Design review of a minibinder against the PaaI family thioesterase of Lysinibacillus endophyticus

The target was a PaaI family thioesterase with this sequence: MTSEYISPFWEHISLKVTLSADGKSEVTIPVQKEVLNFGGNVQGGVIATLIDVATGSAVASILSEGQKIVTTDLTIHYVLPGQGKMLTGKGHIKHKGRTLAVANGEVFNDAGQLIALGSASFRIIE

The starting binder was: MREYRIRLYNEDGRLSATMQGRLTKEQVEGIREMVESGDATLGKIIKFYTNALVENDQAPASLEDLLEELKDSKEPVVKVEIEDLD

All structures here were predicted, and every shift in binding was computed from them rather than measured.

Trial 1 applied R7->N/A17->V/P60->L/E69->Q to the starting binder, and predicted affinity decreased sharply. Binder P60 had rested against target T18, E26, T28 and M86, while R7 had hydrogen-bonded to the backbone of target S3 and E69 had formed a salt bridge with target K24. The variant could not be placed reliably, and no single change could be blamed.

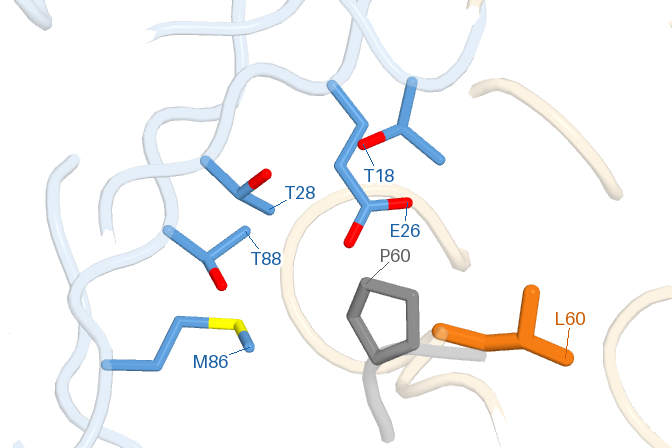
P60->L overlaid on the earlier pose, with the old side chain gray, the new one orange and target T18, E26, T28 and M86 blue. Throughout, dashed lines are the polar contacts of just the one model drawn; the text follows the consensus of the predictions, so the two can differ.

Trial 2, E3->K/R5->L/R14->L/I46->T, gave a far poorer predicted binder than the start, with no dependable pose. Binder E3 had paired with target K16, which a lysine would probably repel. Leucine side chains could not replace the arginines' hydrogen bonds to the backbone of target E4 and S61, and threonine offered target L19 less nonpolar surface than I46 had.

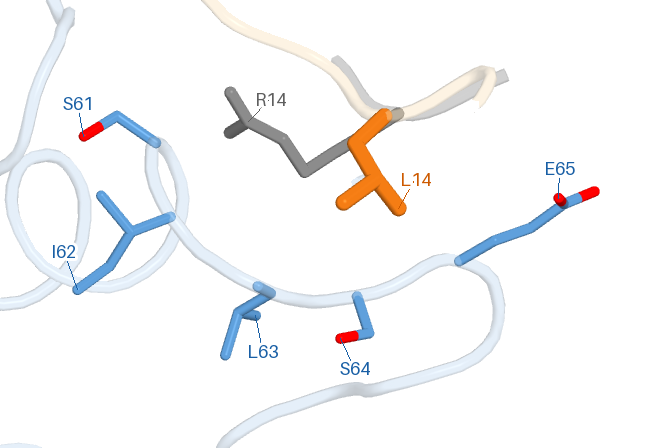
R14->L beside target residues S61 through E65.

In trial 3, T18->F increased predicted affinity over the start. This position on the binder's second strand kept its backbone hydrogen bond with target S20, and the new ring lay against target V17, plausibly burying more nonpolar surface beside the paired strands. Binder L63 also gained a backbone hydrogen bond to target E26. This design became the current lead.

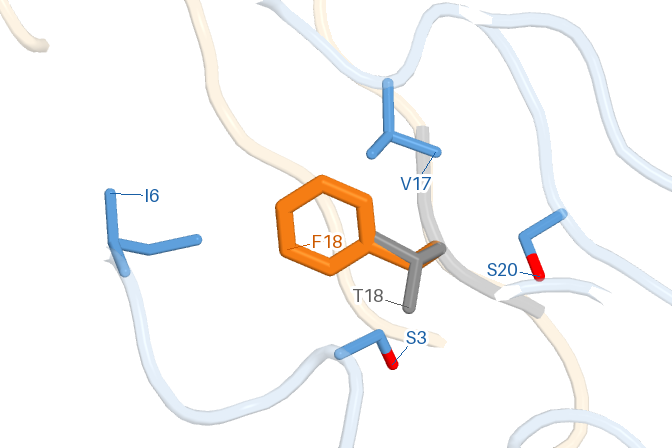
T18->F with target S3, I6, V17 and S20.

Trial 4, E83->I, left predicted affinity essentially unchanged. Neither side chain at this third-strand position made lasting contact with the target, and the change was not kept.

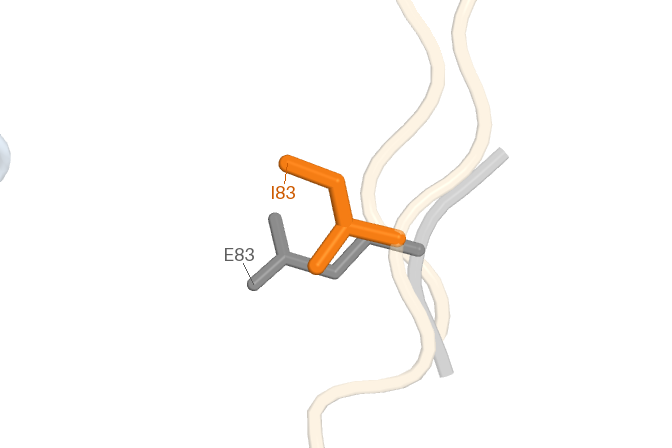
E83->I, with no target residue near enough to draw.

Trial 5, Q20->R/L53->E, was predicted to destabilize the complex greatly. Arginine on the second strand brought a positive charge close to target K16 and kept the backbone bond to target T18 but not V17. Glutamate in the second helix gave up a faint contact with target T18, and binder I46 and Y49 lost their contacts with target L19 and T18, respectively. Charge repulsion may have contributed, but neither change was isolated.

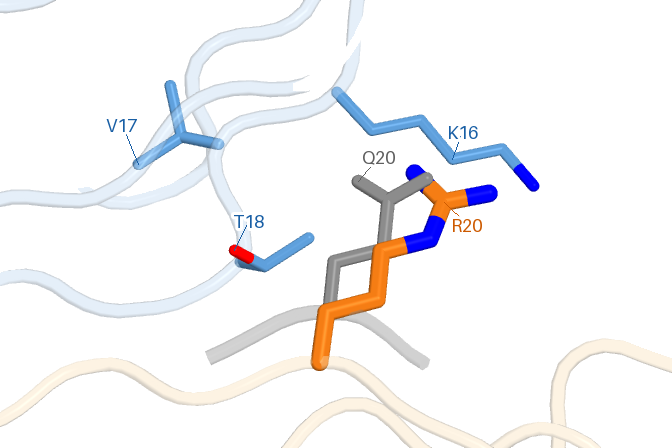
Q20->R with target K16, V17 and T18.

Trial 6 combined L15->I/Q20->R and was far inferior to the current lead by the score. Here the arginine formed a salt bridge with target E11 and retained both backbone bonds, while binder loop residue 15 still only grazed the target. These contacts did not explain the drop.

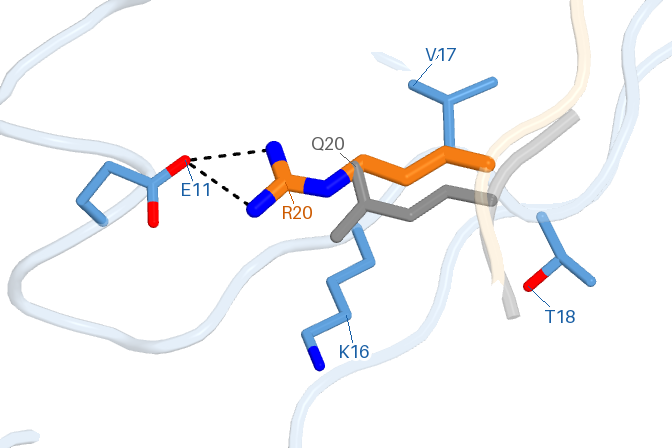
Q20->R with target E11, K16, V17 and T18.

With R7->Q/R14->V/M19->F/L63->F, trial 7 was much less likely to bind, by the model, and had no reliable placement. Binder M19 and L63 had both fitted against target L19, where two rigid rings may have been too bulky. Valine also lacked the means to replace R14's hydrogen bond to target S61.

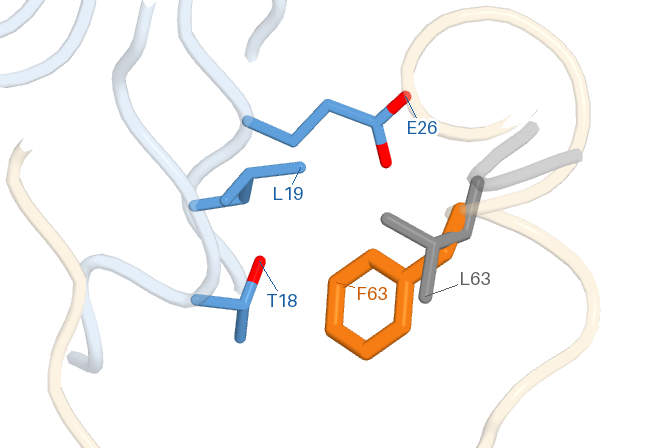
L63->F with target T18, L19 and E26.

Trial 8 tested P60->Q alone, and predicted affinity fell steeply. The loop proline had sat against target T18, E26 and T28, whereas glutamine only brushed target T28, M86 and T88. Binder M19 and I46 both lost target L19, and Q20 lost its backbone bond to target V17. In this sequence, the rigid proline may have helped seat the wider interface.

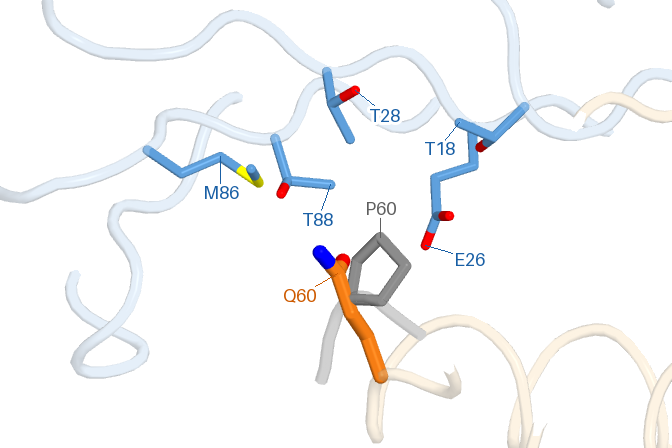
P60->Q with target T18, E26, T28, M86 and T88.

Trial 9, D39->E/Y49->F/T50->V/P60->Q, produced a better predicted binder. Glutamine now settled against target M86. In the binder's second helix, phenylalanine gave up the tyrosine's hydrogen bond to the backbone of target T18, and V50 lightly touched target L19. Binder loop residue 39 stayed out of contact, and Q20 again lost its bond to target V17. Since P60->Q alone had scored so poorly, its companions evidently compensated, perhaps through a more hydrophobic helix face. All four changes entered the current lead.

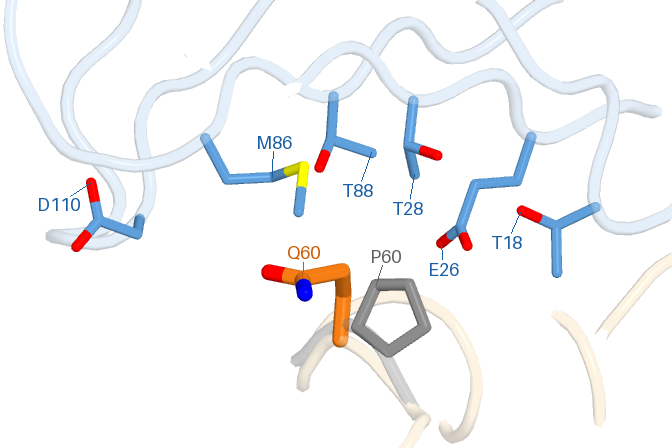
P60->Q with target T18, E26, T28, M86, T88 and D110.

In trial 10, E3->A/F18->Y/Q20->E/L53->P caused a large decrease in predicted affinity. The salt bridge to target K16 disappeared and the binder took a different pose, its second strand leaving target T18 and S20 to pair with target K94 and K96. Binder E20 also formed a salt bridge with K94. Proline may have distorted the second helix, though the cause of the move was not isolated.

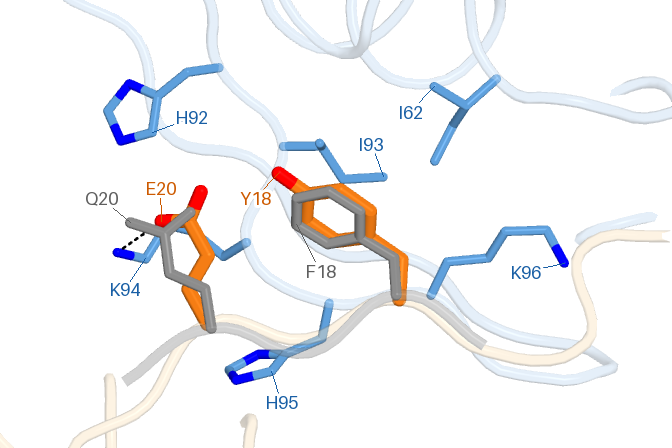
F18->Y/Q20->E, with the old binder overlaid on the new pose, near target I62, I93, K94 and K96.

Trial 11, E33->R/L53->M, was predicted to stabilize the complex. Binder position 33, in the first helix, had no steady contact before or after, and methionine skimmed target T18 much as leucine had. Binder F49, however, now sat closely against T18, so the flexible methionine one turn away may have let the ring settle. Both changes were carried into the current lead.

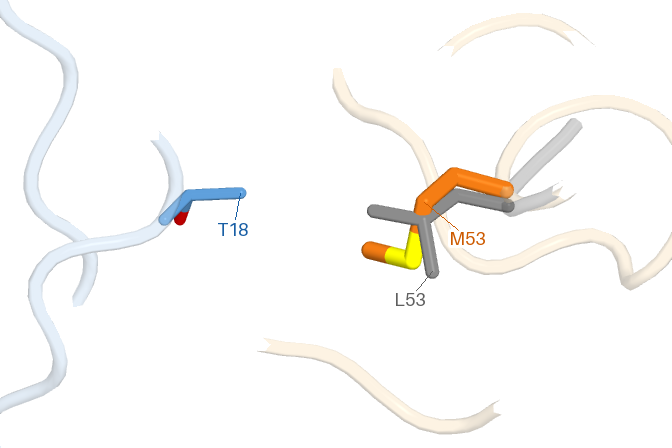
L53->M beside target T18.

Trial 12 introduced G13->R/E69->D and was markedly inferior by the score. Binder loop residue 13 remained at the fringe of target E65, while aspartate in the third helix added a salt bridge to target K24. The second strand gained contacts with target S20 and A21, but binder I46 lost target L19, and F49 and L63 lost target T18. Those losses probably outweighed the gains.

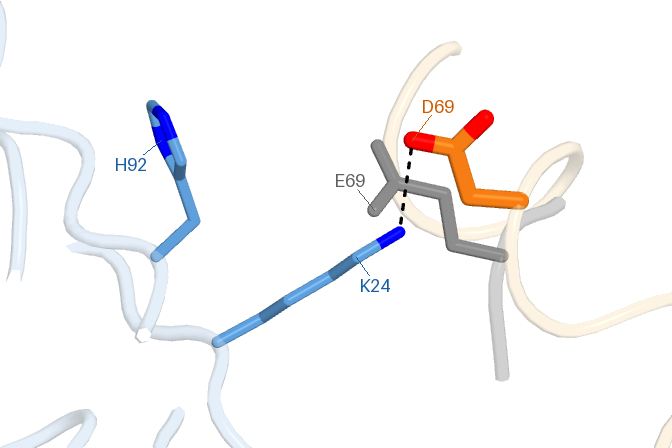
E69->D with target K24 and H92.

The single change S62->R in trial 13 made binding far less likely, by the model. At the start of the third helix, serine had hydrogen-bonded to target E26 and nestled against target K90. The variant had no trustworthy pose, suggesting that a long, positive side chain fitted badly next to that lysine despite the nearby glutamate.

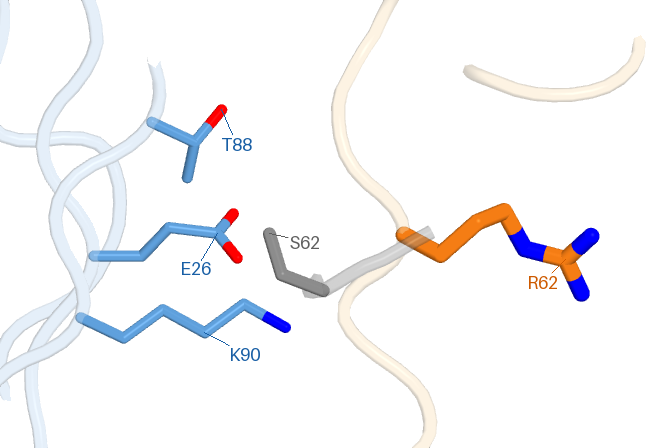
S62->R with target E26, T88 and K90.

Trial 14, S16->L, yielded a much poorer predicted binder. Both second-strand residues made only glancing contact with target S20, A21, D22 and S61. Yet binder R14 lost its hydrogen bond to target S61, and I46 and F49 came away from target L19 and T18. The added bulk may have shifted how the binder sat.

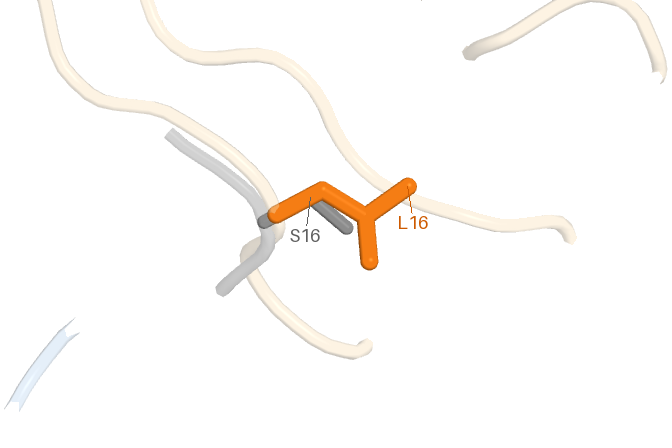
S16->L, with no target residue close enough to be drawn.

Predicted affinity dropped heavily with R7->L/R14->K/S16->G/A17->E in trial 15, and the binder could not be positioned with confidence. Of the original four residues, only R14 had made substantial contacts, with target S61 and L63. Glycine may also have loosened the second strand, and glutamate may have been unwelcome near target D22.

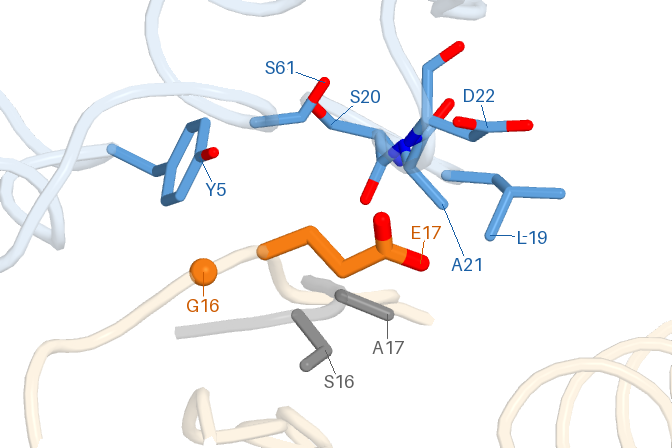
S16->G/A17->E overlaid on the earlier pose, with target Y5, L19, S20, A21, D22 and S61.

Trial 16, V50->Y/L66->E, was predicted to destabilize the complex severely. Third-helix L66 had covered target L19, K24 and S25, whereas glutamate lay against target K90. Tyrosine lost the valine's light contact with target L19. Binder I46 and F49 also disengaged, and S62 lost its bond to target E26. Charge and bulk probably disrupted the hydrophobic cluster around target L19.

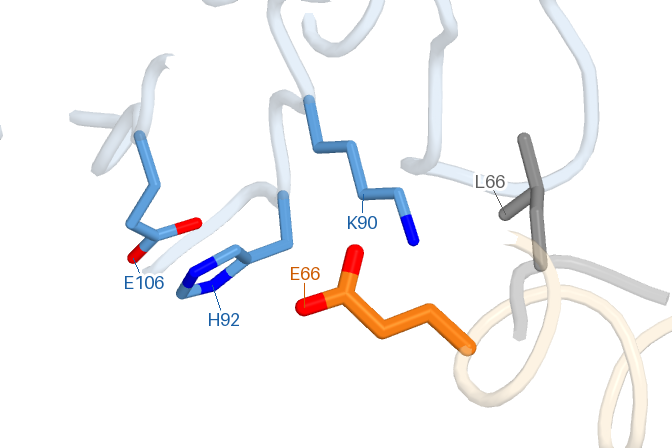
L66->E, with the old binder overlaid on the new pose, near target K90, H92 and E106.

The best design came from trial 11 and carried T18->F/E33->R/D39->E/Y49->F/T50->V/L53->M/P60->Q. It was a far better predicted binder than the start, with a confidently modelled interface. Its sequence was: MREYRIRLYNEDGRLSAFMQGRLTKEQVEGIRRMVESGEATLGKIIKFFVNAMVENDQAQASLEDLLEELKDSKEPVVKVEIEDLD

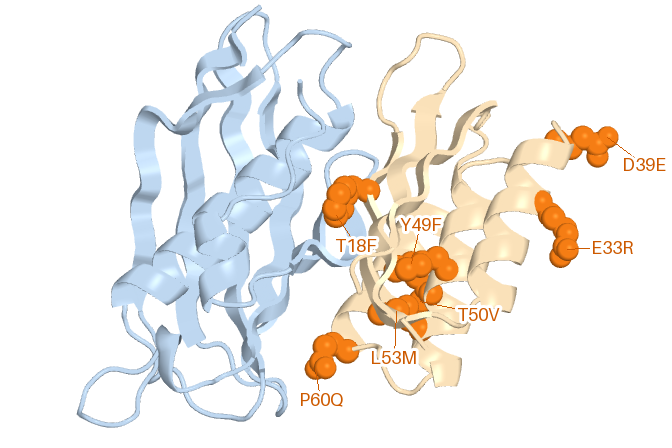
The final complex, with the target pale blue, the binder pale orange and side chains that differ from the start as orange spheres.

The predictions favored a binder strand paired with the backbone of target T18 and S20 through binder Q20 and F18. Phenylalanine at 18, which covered target Y5 and V17 in the final design, was the only change shown to help on its own. Target L19 was best surrounded by nonpolar side chains, namely binder M19, I46, L63, L66 and L70, with F49 against target T18. Around this core, the favored design kept a small hydrogen-bonding S62 at target E26, R14 at the backbone of target S61 and an acidic E3 at target K16. Binder Q60 against target M86 was favored only alongside the other changes of trial 9.

The predictions disfavored leucine at binder position 16 and arginine at 62, each replacing a small serine. Arginine at 20, and polar, charged or aromatic replacements around target L19, also appeared worth avoiding, although they were tested only in combinations. Keeping the close fit over target T18 and L19 seemed to matter more than adding salt bridges, since each variant that gained one was a poorer predicted binder.